# Minibinder design against a bacterial Knr4/Smi1-like domain-containing protein

Target sequence: MDCVSVKKNVIELEERLKITFPKPYFDFLCHIKADDVFEVEGSGIGLFSYSDIEERNETYEVRAYEPNYLMIGQDGDMGYFISTNTPNDHSIYANDLGALGSLQMNKAASDIFELINKFQ

Starting binder sequence: DRRIRRELRDIIYAFLRAVEALLRFFARQLRNSGEPTRDIAREFLRRLRRIAKAYFRDFLRELARRQ

Computed backbone of the complex, before any changes:
């Protein structure tokens, strides 16, 4: 799969979700294979490819409890999120999946690349 | 076969930690909320069912990958 094909799929995903991904996250998605989970080294965090995002959010019913966030990764019981209504907010947020919708989101990183490098 | 058991066990532990987070939230609601107790309990059960469904689906998916 080449970068042009991945980018087209990411744009189509934005259209289906009716959101605009933050620029750093968009760039991350364009460089990740569509077949599996990107494992953040030094952590248990798995970041979803563009092809898994919709299913992951459906399975955990994220839309029902956090309509302004999209889950982009998971470490077991911890979900990792971007804001969907603030495109200039590049931050990655974290929250317990058991208490989703009931606790304030916690800022985990200023952008996706900071998150990836945080556990080095 | 030991690898499969470890992965399945990890999913079970993640579910248990998610349930713990939910229980902590429910305990705080019982202490601090003005909502009727039966409404708090109903919401707890709805959320418990939700996370159980999600982790059960993940458990089955992992089991199927091991064929």
């Amino acid at each position: 799969m080449d970068c042009v094909s991945v980018k087209k799929n990411v744009i189509e995903l934005e259209e289906r979700l009716k959101i605009t991904f933050p620029k750093p996250y968009f760039d991350f998605l364009c460089h990740i294979k569509a077949d599996d989970v990107f494992e953040v080294e030094g952590s248990g965090i798995g970041l979803f490819s563009y092809s898994d995002i919709e299913e992951r959010n459906e399975t955990y019913e994220v839309r029902a409890y956090e309509p302004n966030y999209l889950m982009i990764g998971q470490d077991g019981d911890m979900g990792y999120f971007i804001s969907t209504n603030t495109p200039n907010d590049h931050s990655i947020y974290a929250n317990d999946l058991g208490a989703l919708g009931s606790l304030q989101m916690n800022k985990a990183a200023s952008d996706i690349f900071e998150l990836i490098n945080k556990f080095q | 076969d030991r690898r499969i058991r470890r992965e399945l066990r990890d999913i079970i532990y993640a579910f248990l930690r998610a349930v713990e987070a939910l229980l902590r939230f429910f305990a705080r609601q019982l202490r601090n909320s003005g909502e009727p107790t039966r409404d708090i309990a109903r919401e707890f059960l709805r959320r418990l069912r939700r996370i159980a469904k999600a982790y059960f689906r993940d458990f089955l998916r992992e089991l199927a990958r091991r064929q």

All structures and binding changes described here were predicted by computer, and none was measured.

## 1. R46A+R47K

Both replacements lay in the binder's second helix. Arg46 had no stable contact, while Arg47 rested against target Tyr65 and hydrogen-bonded to Ser102 and the Leu100 backbone.

The variant was predicted to improve binding and became the current lead. Lys47, still long and positive, kept all three interactions, and Ala46 just grazed target Tyr65. Such similar contacts left the gain unexplained.

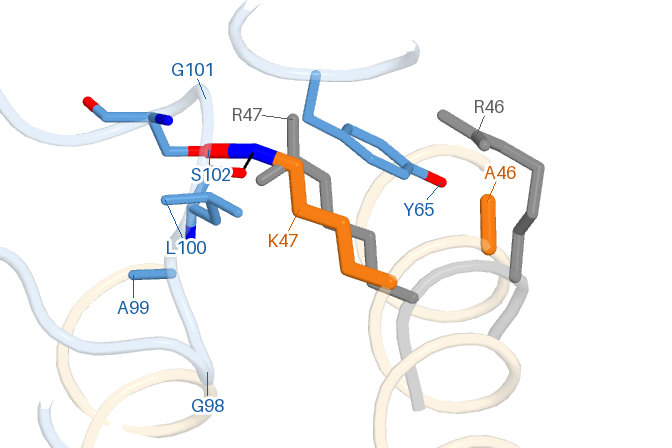
R47K and R46A near target Tyr65, Leu100 and Ser102, with old side chains gray, new ones orange and target residues blue. Only one of the repeated predictions is pictured each time, with dashes for its possible hydrogen bonds; some don't hold up in repeat predictions, and the text doesn't count them.

## 2. K47L+A54R

Binder Lys47 held the contacts just described, and Ala54, two turns along, sat against target Thr59 and Tyr60.

Predicted affinity fell sharply, and no reliable pose emerged. A leucine side chain cannot donate hydrogen bonds, and arginine may have been too large for alanine's space, so either could have been responsible.

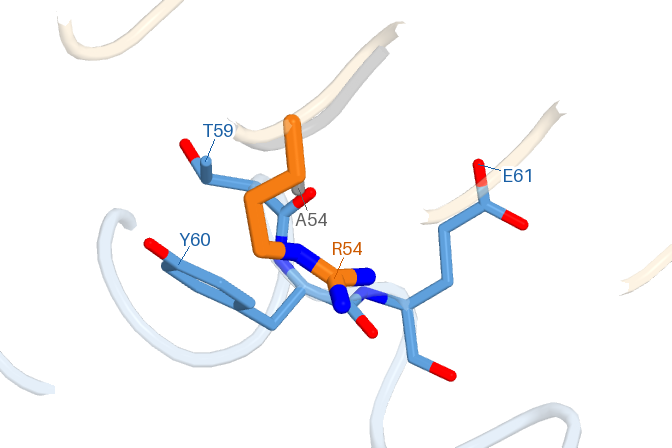
A54R overlaid on the earlier pose, beside target Thr59, Tyr60 and Glu61.

## 3. E43D+R57V

In the binder's second helix, Glu43 made no lasting contact and Arg57 only brushed target Thr59.

This better predicted binder became the current lead. Asp43 also made no lasting contact, but Val57 settled against target Thr59, plausibly because a short, branched side chain suits threonine's methyl group. Binder Arg50 gained packing with target Tyr60, and Arg50 and Lys53 gained hydrogen bonds to the backbones of target Gly98 and Thr59, respectively. Binder Lys47 lost its bond to target Leu100. Neither replacement was tested alone.

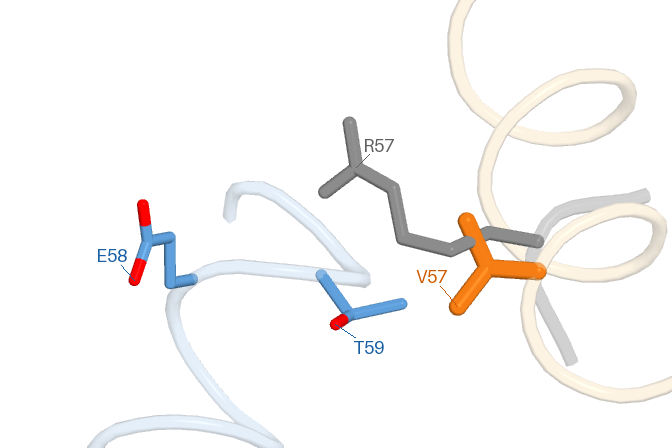
R57V beside target Glu58 and Thr59.

## 4. A18L+A46L

Binder Ala18, in the first helix, lightly touched target Asp77 and Gly98, while Ala46 grazed Tyr65.

The pair was predicted to impair binding severely, and the binder could not be placed with confidence. One of the branched leucines may have fitted poorly, but there was no telling which.

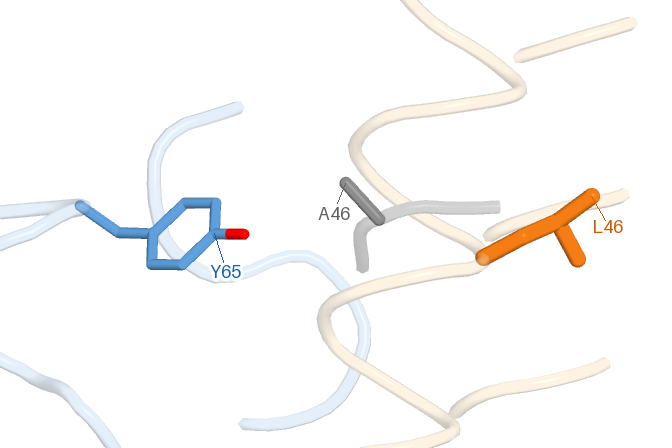
A46L overlaid on the earlier pose, near target Tyr65.

## 5. A18S+L22P+A54I+Y55F

In the binder's first helix, Ala18 skimmed target Asp77 and Gly98, and Leu22 skimmed Gly98. In the second, Ala54 lay against target Thr59 and Tyr60, while Tyr55 contacted Tyr60 and Gly76 and hydrogen-bonded to the Gly76 backbone.

The result was a far poorer predicted binder with no dependable pose. Proline disrupts helices, isoleucine adds bulk, and phenylalanine lacks tyrosine's hydrogen-bonding hydroxyl, so several causes were plausible.

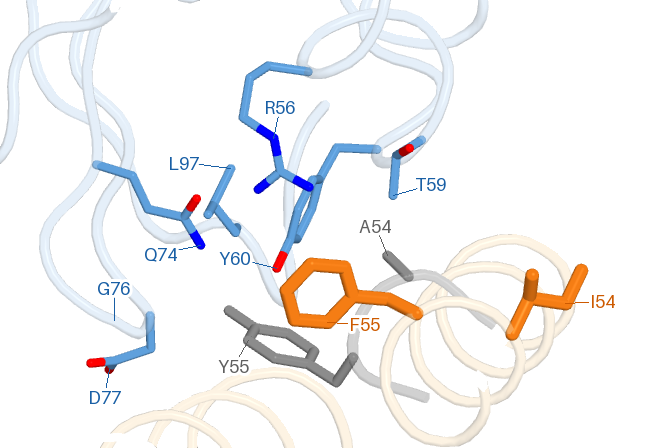
Y55F and A54I overlaid on the earlier pose, near target Thr59, Tyr60 and Gly76.

## 6. R50V

Binder Arg50, midway along the second helix, packed against target Tyr60, Glu61 and Tyr65 and hydrogen-bonded to the backbones of Tyr60, Leu97 and Gly98.

Predicted affinity fell. Val50 kept the packing but none of the hydrogen bonds. Binder Lys53 also lost its links to target Thr59 and Glu61, and binder Asp58 stopped packing against target Tyr60. Arginine's long reach and polar tip probably tied two target segments together in a way valine could not.

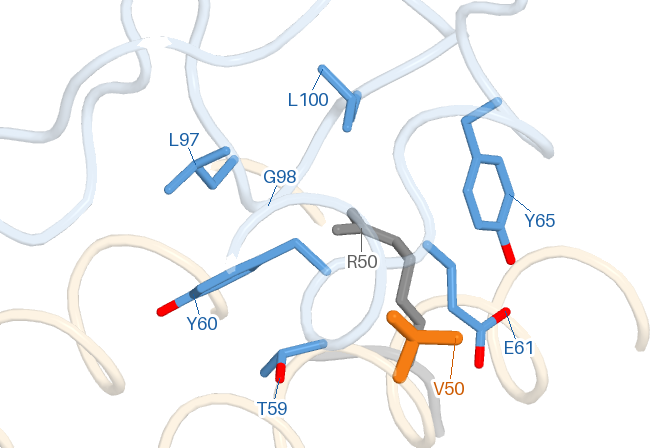
R50V among target Tyr60, Glu61, Tyr65, Leu97 and Gly98.

## 7. R49K+R61Q

Binder Arg49 formed a salt bridge with target Glu61. Farther along the second helix, binder Arg61 packed and formed a salt bridge with target Glu55, though it also lay near the target's positive Arg56.

These replacements were predicted to diminish binding greatly, leaving no credible pose. Lysine kept its charge but offered shorter reach, and neutral glutamine could not form a salt bridge. Either or both may have loosened the hold on the target's glutamates.

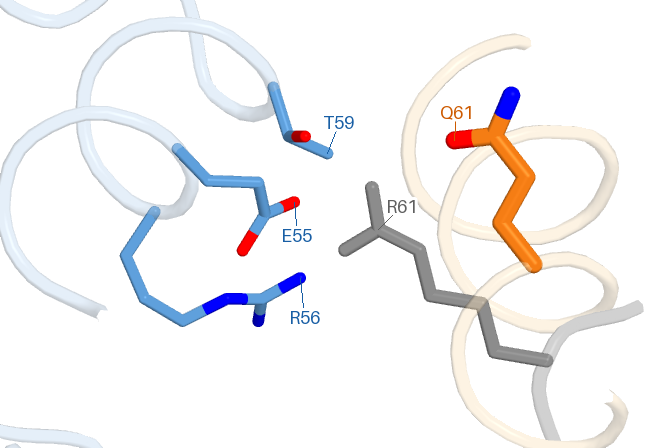
R61Q overlaid on the earlier pose, near target Glu55, Arg56 and Thr59.

## 8. A18P+R50V

Binder Ala18 lay at the edge of target Asp77 and Gly98, and Arg50 supplied its packing and backbone hydrogen bonds.

Predicted affinity dropped steeply, and the binder's position became uncertain. R50V alone had been less damaging, so proline probably added to the harm by distorting the first helix.

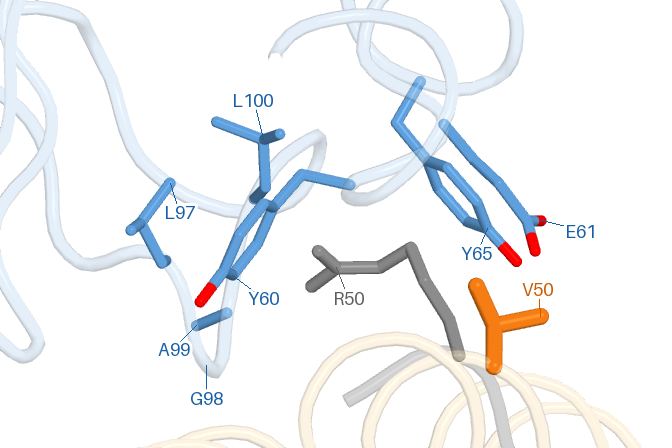
R50V overlaid on the earlier pose, among target Tyr60, Glu61, Tyr65 and Leu97.

## 9. K47R+R49E

Binder Lys47 touched target Tyr65 and hydrogen-bonded to Ser102, while Arg49 paired with target Glu61.

The variant was a much poorer predicted binder and had no convincing pose. Arg47 had been accommodated in the starting design, making Glu49 the likelier culprit, since it put a negative charge where one would repel target Glu61.

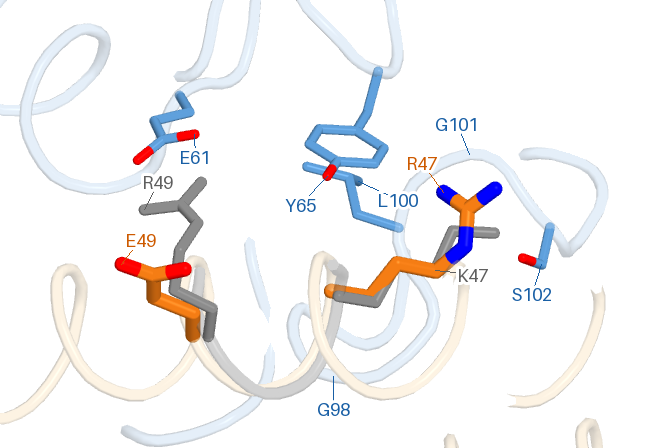
K47R and R49E overlaid on the earlier pose, near target Glu61, Tyr65 and Ser102.

## 10. R49A

This replacement shortened binder Arg49, the partner of target Glu61, to a methyl group.

It was predicted to impair binding. Ala49 made no stable contact, and the hydrogen bonds from binder Arg50 and Lys53 to the target's Gly98 and Thr59 backbones disappeared. The salt bridge therefore seemed useful, although the binder could still dock without it.

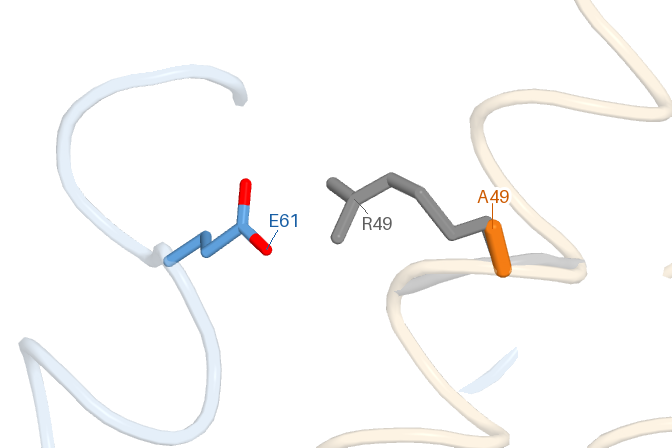
R49A near target Glu61.

## 11. A54F+V57T

Binder Ala54 nestled against target Thr59 and Tyr60, with Val57 also on Thr59.

Predicted affinity fell a long way, and the binder adopted a different pose. Phe54 now met target Val37, Phe48 and Arg56, while Thr57 had no steady partner. The aromatic ring probably could not fit the original site, though the more polar threonine may have contributed.

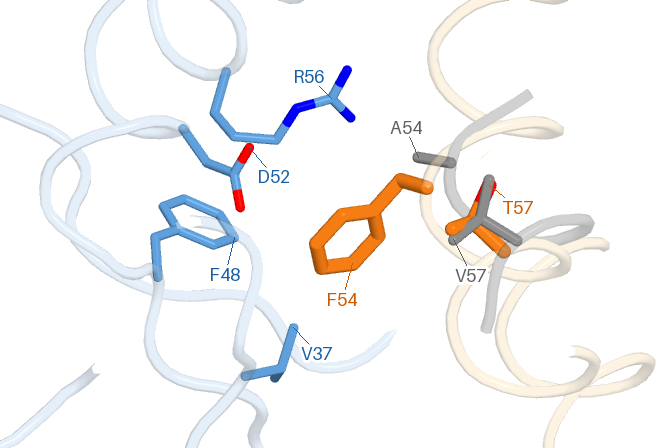
A54F and V57T with the old binder overlaid on the new pose, near target Val37, Phe48 and Arg56.

## 12. L22A

Leu22, in the binder's first helix, made only glancing contact with target Gly98.

Alanine was predicted to boost binding, and this variant became the current lead. Ala22 still grazed target Gly98. Binder Lys47 shifted its packing from target Tyr65 to Ala99, and Arg50 lost its backbone bonds to target Tyr60 and Gly98. The contacts did not explain the gain, though a smaller, helix-friendly residue may have let the binder settle more comfortably.

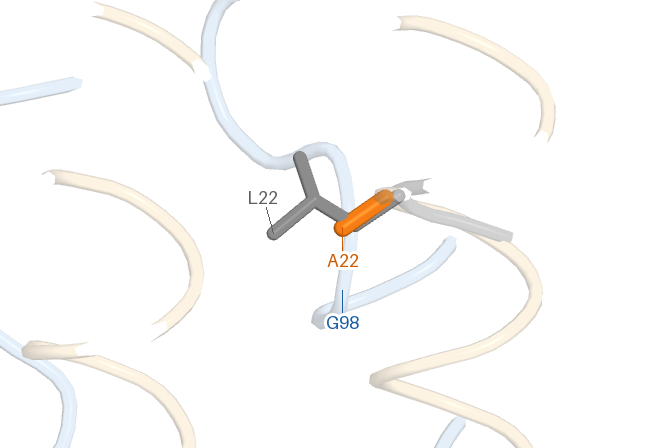
L22A beside target Gly98.

## 13. I51H+D58M

In the binder's second helix, Ile51 covered target Gly98. Asp58 formed a salt bridge with target Arg56 and both packed against and hydrogen-bonded to Tyr60.

Together, the replacements were predicted to impair binding heavily, and no trustworthy pose remained. Methionine could not reproduce aspartate's polar interactions, and histidine put a polar ring at a nonpolar contact. Their effects could not be separated.

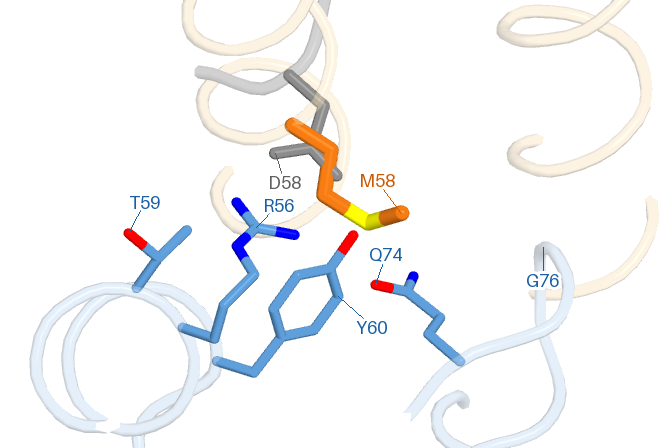
D58M overlaid on the earlier pose, near target Arg56, Thr59 and Tyr60.

## 14. A14E+A18M+F25Q+A54G

Along the binder's first helix, Ala14 lay on target Gly76, Ala18 brushed Asp77 and Gly98, and Phe25 covered Ser102 and Leu103. Binder Ala54 sat against target Thr59 and Tyr60.

This was a far poorer predicted binder, without a well-defined pose. Glu14 may have crowded target Gly76 or repelled Asp77, Gln25 made a nonpolar contact polar, and Gly54 could have weakened the helix. No single replacement could be blamed.

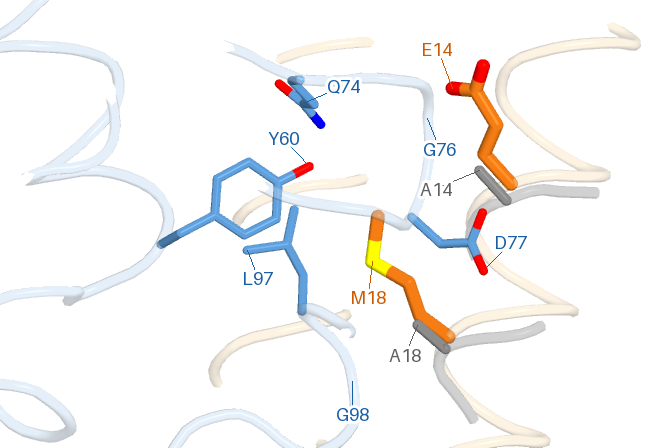
A18M and A14E near target Tyr60, Gly76, Asp77, Leu97 and Gly98.

## 15. A18M+F25V+N32A+R66H

Binder Ala18 made light contact with target Asp77 and Gly98, and Phe25 rested on Ser102 and Leu103. Binder Asn32, in the connecting loop, and Arg66, near the end of the second helix, had no stable contacts.

Predicted affinity rose, making this the current lead. Met18 packed against target Tyr60, Asp77, Leu97 and Gly98, Val25 kept phenylalanine's partners, and Ala32 and His66 remained free of steady contacts. Binder Lys53 traded its hydrogen bond to target Thr59 for packing, Ala54 lost contact with target Thr59, and binder Tyr55 left target Tyr60.

Flexible methionine filling spare space was a plausible explanation, but it was never tested alone. Its presence in variant 14 showed how much the accompanying replacements mattered.

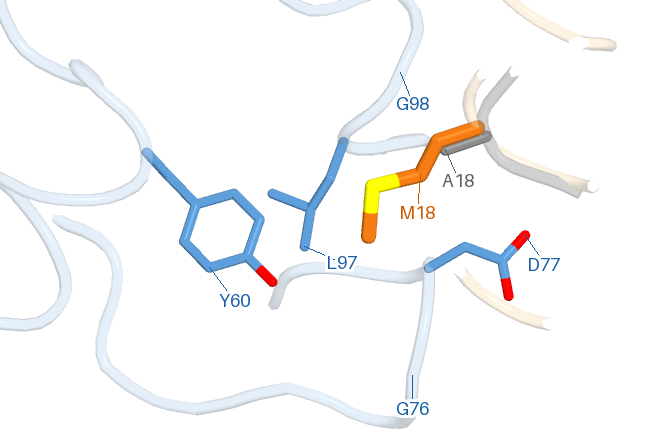
A18M among target Tyr60, Gly76, Asp77, Leu97 and Gly98.

## 16. D39Q+I51L

Asp39, early in the binder's second helix, had no lasting contact, while Ile51 lay on target Gly98.

The pair was predicted to diminish binding. Gln39 found no partner, and Leu51 still covered target Gly98. Binder Val25 gained contact with target Ala99, Lys47 moved from target Ala99 to Tyr65, and Arg50 exchanged packing on target Leu100 for a bond to the Tyr60 backbone. These shifts gave no clear reason for the decline, though leucine's different branching may have mattered.

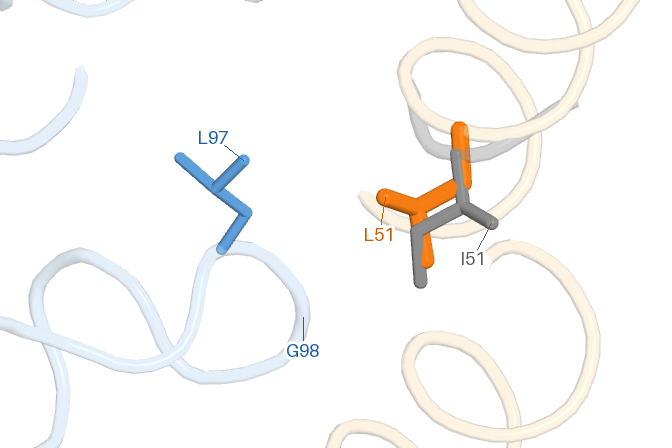
I51L beside target Leu97 and Gly98.

## The final design and what the target favors

Variant 15 was the best overall and a far better predicted binder than the starting design. It carried A18M+L22A+F25V+N32A+E43D+R46A+R47K+R57V+R66H.

Final binder sequence: DRRIRRELRDIIYAFLRMVEAALRVFARQLRASGEPTRDIARDFLAKLRRIAKAYFVDFLRELARHQ

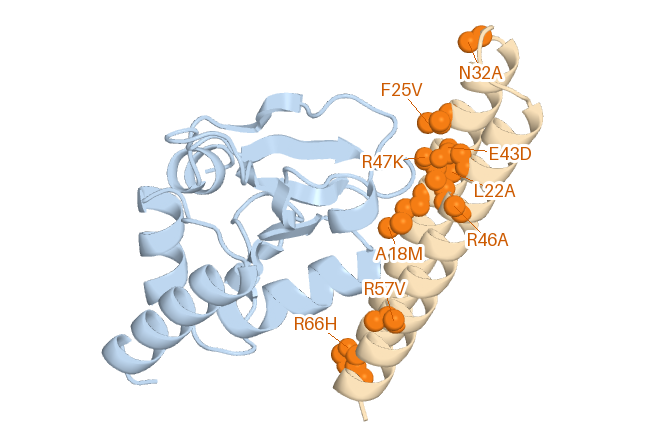
The final complex, with the target pale blue, the binder pale orange and side chains that differ from the start shown as orange spheres.

On the binder's first helix, the predictions favored nonpolar side chains against the target's loops: Ala14 on Gly76, Met18 between Tyr60, Asp77, Leu97 and Gly98, small Ala21 and Ala22 near Gly98, and Val25 on Ser102 and Leu103. On the second helix, they favored Ile51 over target Gly98, Ala54 against Tyr60 and Val57 against Thr59.

Around this packing, the predictions favored long, positive binder residues: Lys47 reaching target Ser102, Arg49 and Lys53 pairing with Glu61, Arg50 bonding to the Leu97 backbone, and Arg61 pairing with Glu55. Binder Asp58 supplied a negative partner for target Arg56 and a hydrogen bond to Tyr60. Single replacements directly supported only Ala22, Arg49 and Arg50, so the other preferences were less certain.

The predictions argued against shortening binder Arg49 or Arg50. More tentatively, they disfavored helical prolines, negative charge facing target Glu61, removing the charges at binder positions 58 and 61, and either bulk or glycine at binder position 54.